# A nanobody interface on a Phycisphaerales thioesterase

The target is a thioesterase from Phycisphaerales, and the sequence used here may represent a single domain of the protein.

Target sequence: MNVAHHSSYAVWMEIARTDMLRRDGTSYAKLEEQGTYFVVARMSIRYRKPAKYDDDLTVRCWIDTCSGAKLDHAYEIKRGNDLIATAETTLVCVNKNGNIQPIPGGAVN

The binder is a nanobody (VHH) of 115 residues, numbered sequentially along the chain rather than by an antibody scheme.

Starting nanobody: QVQLQESGGGLVQAGGSLRLSCAVSGITVSDATMYWYRQAPGKQRELVAIILMLGKTLYADSAKGRFTISRDNTKNTVYLQMDNLKPEDTAVYYCNADDRYGSYWGQGTQVTVSS

Predicted structure:
């Protein structure tokens, strides 16, 4: 088990987004209680170096753009100073019926 | 060089239909997420429809049941079929593509729905 599976990056990115929301004083659970849901519309990962299962990795996540119903995040995955991967996701805000809605003001800051 | 070119707009009576086309070059439409936006005068641009890379579609409440986004991978073209048009649908309609390298926009096509 020397090399992390590519699906691990998707999980790490989800954890980073979740943690960022909690630091901003909210959560996906709170947003969903208020009728605000997100669907991942696109995910792109650029692998620069392989990562091992037991590597100590840092995932940096930030909002790149937030416009209307669309929320873009960017990510850096590092091992120490080594850039292991970069990534981007696009989330689309939907209501409980699965239809596109604008991101409510203040929902993601 | 990536280019998106919308066509099919025009003047139509309320209750009518139009089919918008977005001809894409420089990227493959099935490798991108494709969007239709619209912007009415004095209003913010709003997302109307999405077709995801694997073919799932999403619609705004205002469009659901009346608009259909589709794509033709052999023509590298995305469509927006708009039925039962209302004056509120009057706007410039924009095609937008996101891939791993960037976000690309067409110049827009005017749709005007008269009552």
């Amino acid at each position: 088990m020397n090399v992390a599976h590519h699906s691990s990056y998707a999980v790490w990115m989800e954890i980073a987004r979740t943690d960022m929301l909690r630091r901003d004083g909210t959560s996906y659970a709170k947003l969903e209680e208020q009728g605000t849901y997100f669907v991942v519309a696109r995910m792109s990962i650029r692998y620069r170096k392989p990562a091992k299962y037991d590597d100590d990795l840092t995932v940096r996540c930030w909002i790149d753009t937030c416009s209307g119903a669309k929320l873009d995040h960017a990510y850096e995955i590092k091992r120490g100073n080594d850039l292991i991967a970069t990534a981007e996701t696009t989330l689309v805000c939907v209501n409980k019926n699965g239809n596109i809605q604008p991101i409510p003001g203040g929902a993601v800051n | 060089q990536v280019q998106l070119q919308e066509s099919g707009g025009g003047l139509v009576q309320a209750g009518g239909s139009l089919r918008l086309s977005c001809a894409v070059s420089g990227i493959t439409v099935s490798d991108a997420t494709m969007y239709w936006y619209r912007q009415a005068p004095g209003k913010q641009r709003e997302l109307v429809a999405i077709i995801l890379m694997l073919g799932k579609t999403l619609y705004a409440d205002s469009a659901k049941g009346r608009f259909t986004i589709s794509r033709d991978n052999t023509k590298n073209t995305v469509y927006l079929q708009m039925d039962n048009l209302k004056p509120e649908d009057t706007a410039v309609y924009y095609c937008n593509a996101d891939d791993r390298y960037g976000s690309y926009w067409g110049q827009g096509t005017q749709v005007t729905v008269s009552s």

The site spans several target strands and the adjoining loops. The strands present hydrophobic V39, A41 and V92 and basic R42, R46 and K70, while one loop supplies N95, G98, N99 and I100. All structures and effects on binding described here come from computation, and none is measured. Each design adds mutations to the working design, the best nanobody up to that point, and is compared with it.

## The basic residues of the strands

The first design is M53E/R100E. In the starting nanobody, M53 of CDR2 has no stable contact with the target, and R100 of CDR3 lies near the like-charged target R46. Predicted affinity is higher, and this becomes the working design. E53 forms a salt bridge with target R42, E100 grazes target R42, S44 and R46, and binder T33 loses its hydrogen bond to the target A41 backbone. Added attraction and relieved repulsion are both plausible causes, but their shares cannot be separated.

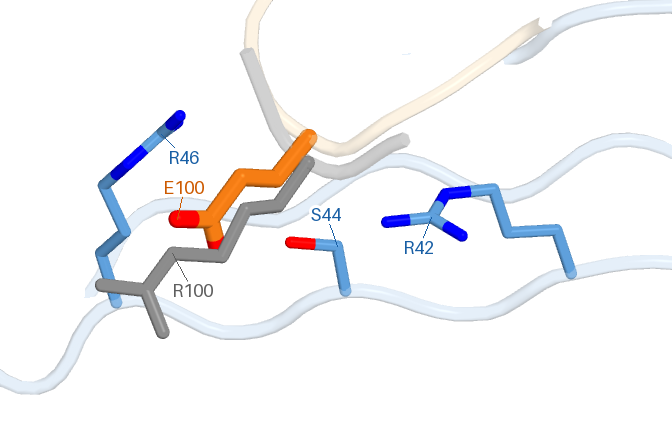
R100E near target R42, S44 and R46, with the old side chain in gray, the new one in orange and target residues in blue. Only one of the repeated predictions is pictured each time, with dashes for its possible hydrogen bonds; only those that persist from model to model count as bonds in the text.

D98E lengthens the CDR3 side chain that forms a salt bridge with target K70. The design ranks about the same and is not retained. E98 preserves the bridge, and the backbone of binder D99 gains a hydrogen bond to target R42. The flexible lysine can probably accommodate either acid.

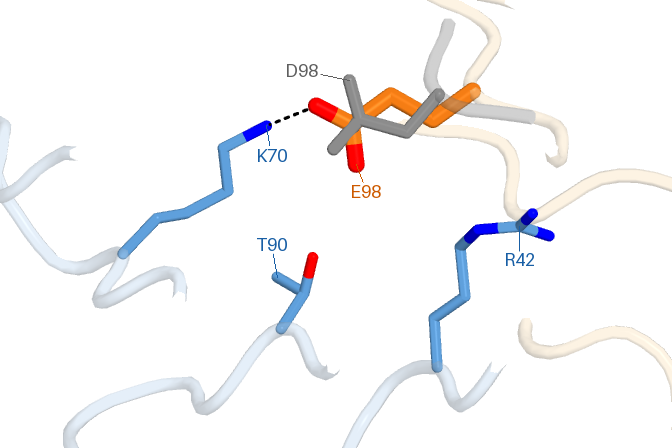
D98E with target R42, K70 and T90.

## The hydrophobic patch and neighboring K70

I50Y/L52S alters two CDR2 residues: I50 rests against target V92 and I100, and L52 against target A41. Predicted affinity is essentially unchanged, so the working design stays. Y50 keeps both contacts and extends to A41, which S52 now only brushes, while binder L47 reaches target V92. The larger residue may compensate for the smaller one.

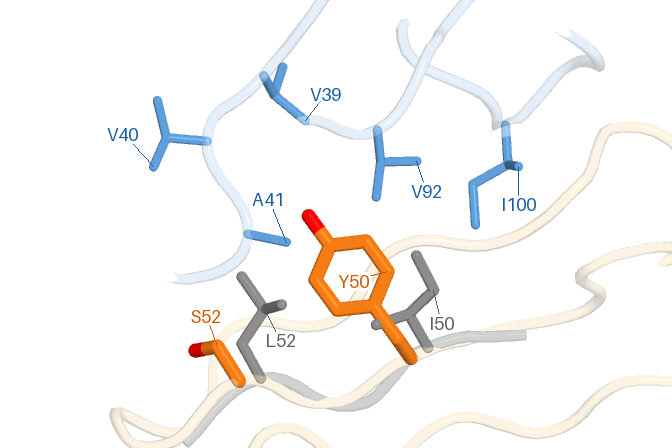
I50Y/L52S with target V39, V40, A41, V92 and I100.

In CDR1, Y35M replaces a ring that lies against target K70. The mutation is predicted to diminish binding and is set aside. M35 still contacts K70, although the bridge between binder E53 and target R42 disappears. A flat, rigid ring may support the lysine side chain better than a flexible methionine does.

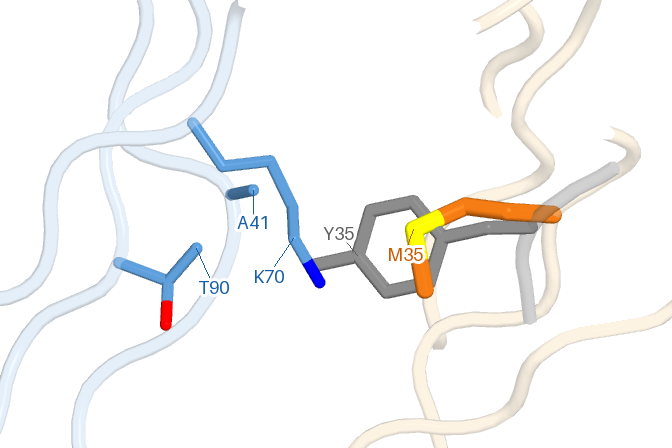
Y35M with target A41, K70 and T90.

N96W changes a CDR3 residue that has only marginal contact with the same lysine. This design ranks worse. W96 settles against K70, binder T33 regains its hydrogen bond to the target A41 backbone, and target R42 pairs with binder D98 instead of E53. The bulky indole may force a rearrangement that costs more than the added contact returns.

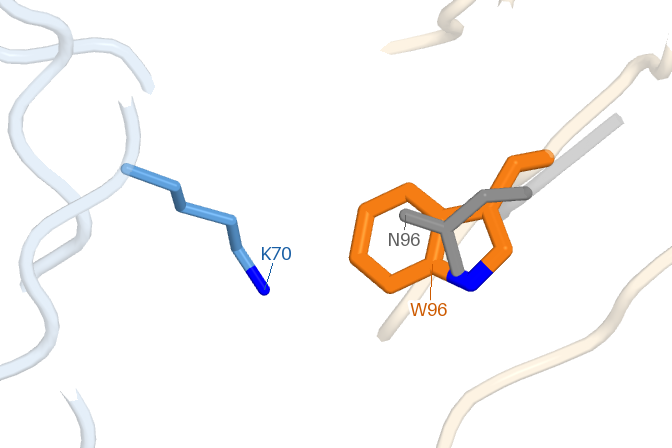
N96W beside target K70.

I50F places an aromatic ring where isoleucine meets target V92 and I100, this time with binder L52 intact. Predicted affinity is lower. F50 touches target A41, V92 and I100, just as Y50 does, so the contacts alone do not explain the difference. One possibility is that a ring fits here only when position 52 is small, although tyrosine's hydroxyl could also matter.

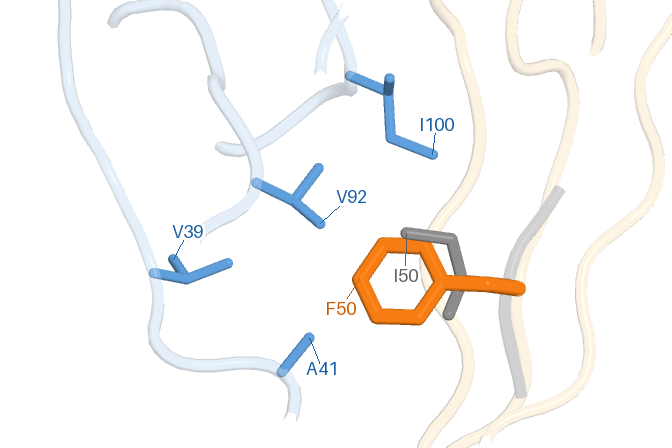
I50F with target V39, A41, V92 and I100.

N96L substitutes an aliphatic side chain for the asparagine at the edge of target K70. It is predicted to have little effect on binding and is not carried forward. L96 lies against the lysine without the rearrangement seen with tryptophan. The position seems to tolerate a medium-sized hydrophobic residue without benefiting from it.

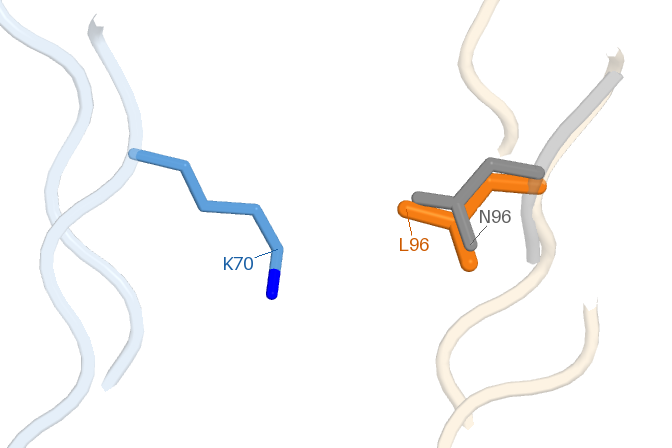
N96L beside target K70.

I50W/D98R changes both the isoleucine over target V92 and I100 and the aspartate paired with target K70. The design ranks far worse. No reliable pose emerges, so its contacts cannot be described. Tryptophan may crowd the patch, and arginine would face a like charge in K70, but the loss cannot be assigned to either alone.

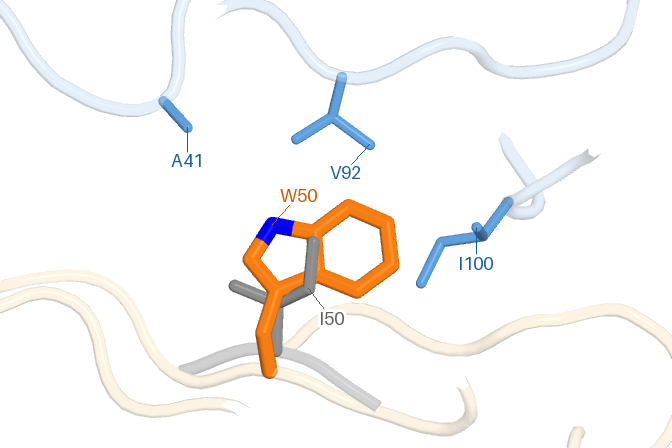
I50W, with the variant laid onto the earlier design's pose, beside target A41, V92 and I100.

## The target loop around I100

In Y59W/Y101E, the first mutation affects a CDR2 residue whose backbone hydrogen-bonds to that of target I100, and the second a CDR3 residue with no persistent target contact. Together they are predicted to diminish binding. W59 keeps the backbone bond and adds a hydrogen bond to target N99, while E101 makes no lasting contact. These interactions do not account for the decline, which could come from either mutation.

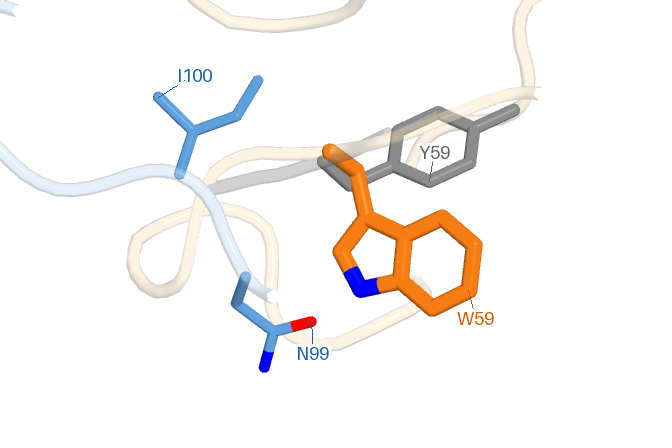
Y59W with target N99 and I100.

L58N makes polar a CDR2 side chain that leans on target I100. Predicted affinity is much lower. N58 remains against I100 and forms a hydrogen bond to the backbone of target G98, but binder I50 loses contact with target V92. Leucine probably completes a hydrophobic cluster, and a new hydrogen bond appears to be poor compensation for burying an amide there.

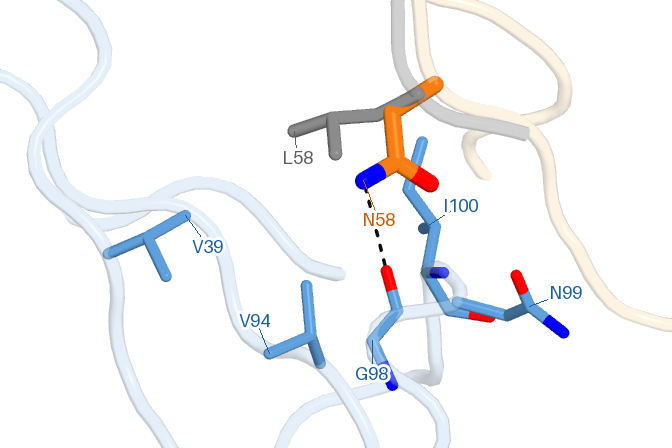
L58N with target V39, V94, G98, N99 and I100.

L58N/D99K combines the same replacement of the leucine on target I100 with a charge reversal at binder D99, which skims target R42. This design also ranks far worse than the working design. Its binding pose is too uncertain to interpret. Lysine near R42 could be unfavorable, but L58N causes a large drop by itself, so the effect of D99K is unresolved.

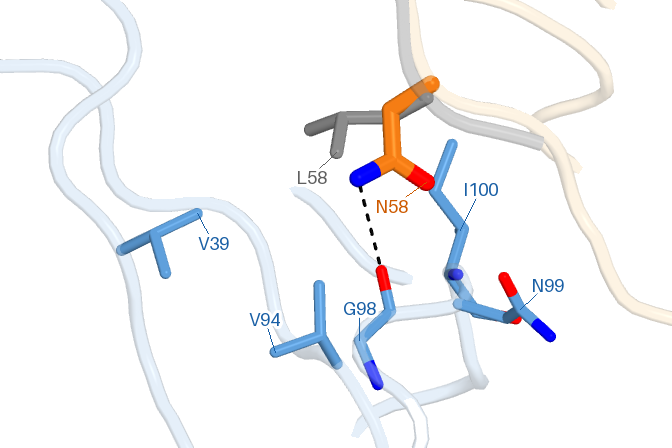
L58N, from the L58N/D99K design, with target V39, V94, G98, N99 and I100.

L52P/L58F replaces two CDR2 leucines, which cover target A41 and I100 respectively. The pair is predicted to diminish binding and is not kept. F58 contacts target V39 as well as I100, whereas P52 largely withdraws from A41. Binder T33 recovers its bond to the A41 backbone, and E53 loses its bridge to target R42. Proline may distort CDR2, or phenylalanine may fit the cluster less well than leucine.

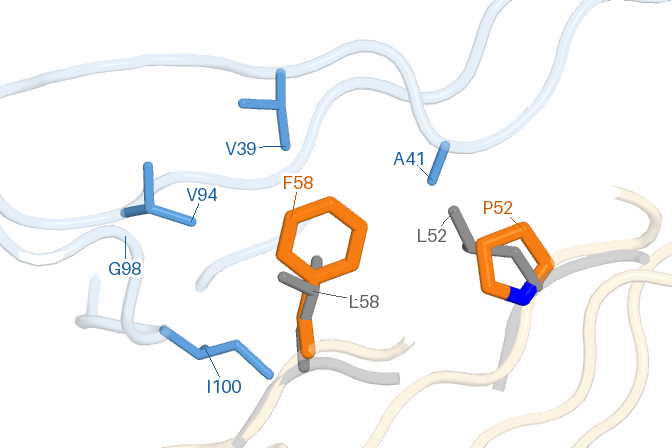
L52P/L58F with target V39, A41, V94, G98 and I100.

Y59I removes the ring from the residue that pairs with the backbone of target I100. The ranking is about level, and the working design stands. I59 maintains the pairing, and binder D61 gains its own backbone bond to I100. Because the interaction runs through the main chain, it plausibly survives a range of side chains.

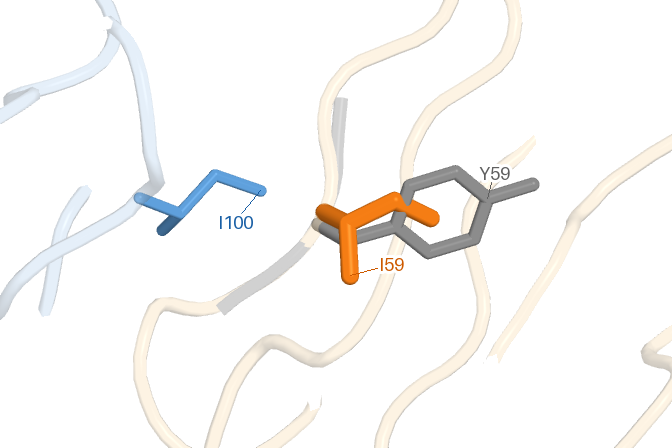
Y59I beside target I100.

## The margins of the interface

D99E/Y101G alters two CDR3 residues: D99 has a glancing contact with target R42, and Y101 has no regular partner on the target. Predicted affinity hardly moves, and neither mutation is retained. E99 is as loosely engaged as the aspartate, and G101 stays clear of the target. With the charge conserved, the tyrosine ring seems to be dispensable.

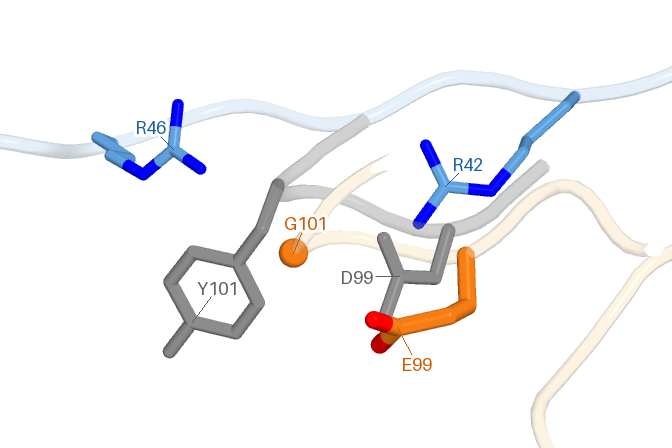
D99E/Y101G with target R42 and R46.

T33V/Y59F removes two hydroxyl groups. In the working design, T33 of CDR1 only lightly contacts target A41 and R42, while Y59 makes the backbone bond to target I100. The pair is predicted to boost binding and is adopted into the working design. V33 now lies against R42, F59 keeps the backbone bond, and binder K64 contacts target N99. Valine may suit the aliphatic stem of the arginine, though neither mutation is tested alone. The bridge from binder E53 to R42 is lost, so it is evidently not required for a favorable prediction.

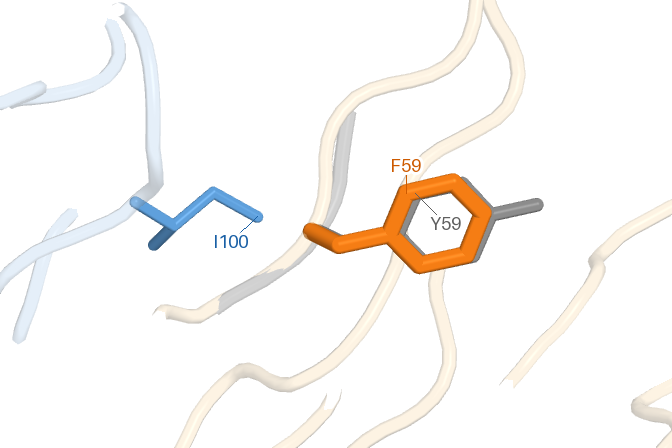
Y59F beside target I100.

L54D introduces an acid at a CDR2 position that has no consistent contact with the target. The design ranks better and becomes the working design. D54 also lacks a direct partner, so contacts do not explain the gain. Longer-range attraction to the basic site, or removal of an exposed hydrophobic side chain, may contribute.

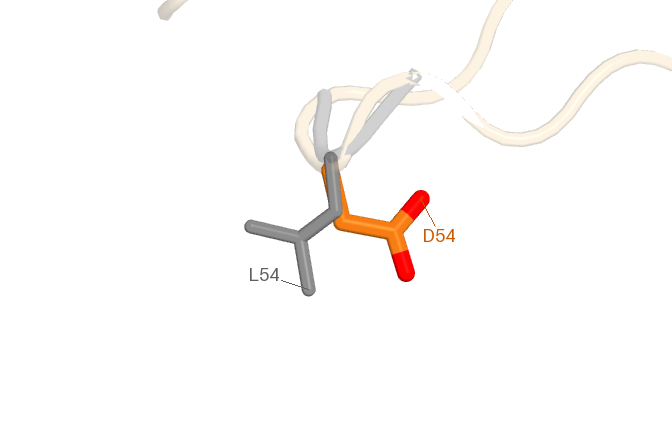
L54D, with no target residue close enough to be drawn.

## The interface as a whole

The best design carries T33V/M53E/L54D/Y59F/R100E. Its predicted affinity is much higher than that of the starting nanobody, and its interface is modelled with confidence.

Final nanobody: QVQLQESGGGLVQAGGSLRLSCAVSGITVSDAVMYWYRQAPGKQRELVAIILEDGKTLFADSAKGRFTISRDNTKNTVYLQMDNLKPEDTAVYYCNADDEYGSYWGQGTQVTVSS

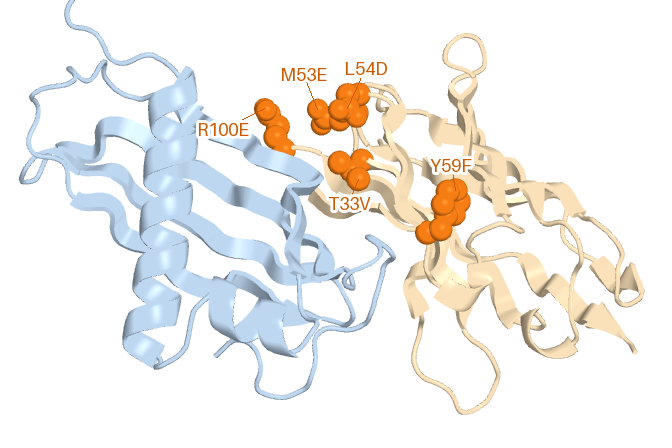
The final complex, with the target in pale blue, the binder in pale orange and side chains that differ from the start as orange spheres.

The predictions favor an aliphatic core, with binder L47, I50, L52 and L58 covering target A41, V92 and I100. Leucine at 58 has the clearest support, and isoleucine is preferred to phenylalanine at 50. Alongside, binder position 59 pairs with the I100 backbone and accepts tyrosine, isoleucine or phenylalanine, while binder D61 hydrogen-bonds to target N95 and N99.

Target K70 is surrounded by binder Y35, Y37, N96 and D98, with Y37 and N96 hydrogen-bonding to it in the final model. Here the predictions favor keeping tyrosine at 35, a modest side chain at 96 and either acid at 98. Toward target R42 and R46, the better-ranked designs have valine at binder position 33 and acids at 53, 54 and 100, although only the acid at 54 is tested in isolation.

The changes to avoid are asparagine at binder position 58, methionine at 35 and tryptophan at 96. Tryptophan at 50 or 59, proline at 52 and added positive charge in CDR3 also warrant caution, though each appears only in combination. Overall, the predictions favor a close hydrophobic fit bordered by acidic residues, and extra bulk or an extra hydrogen bond does not by itself signal improvement.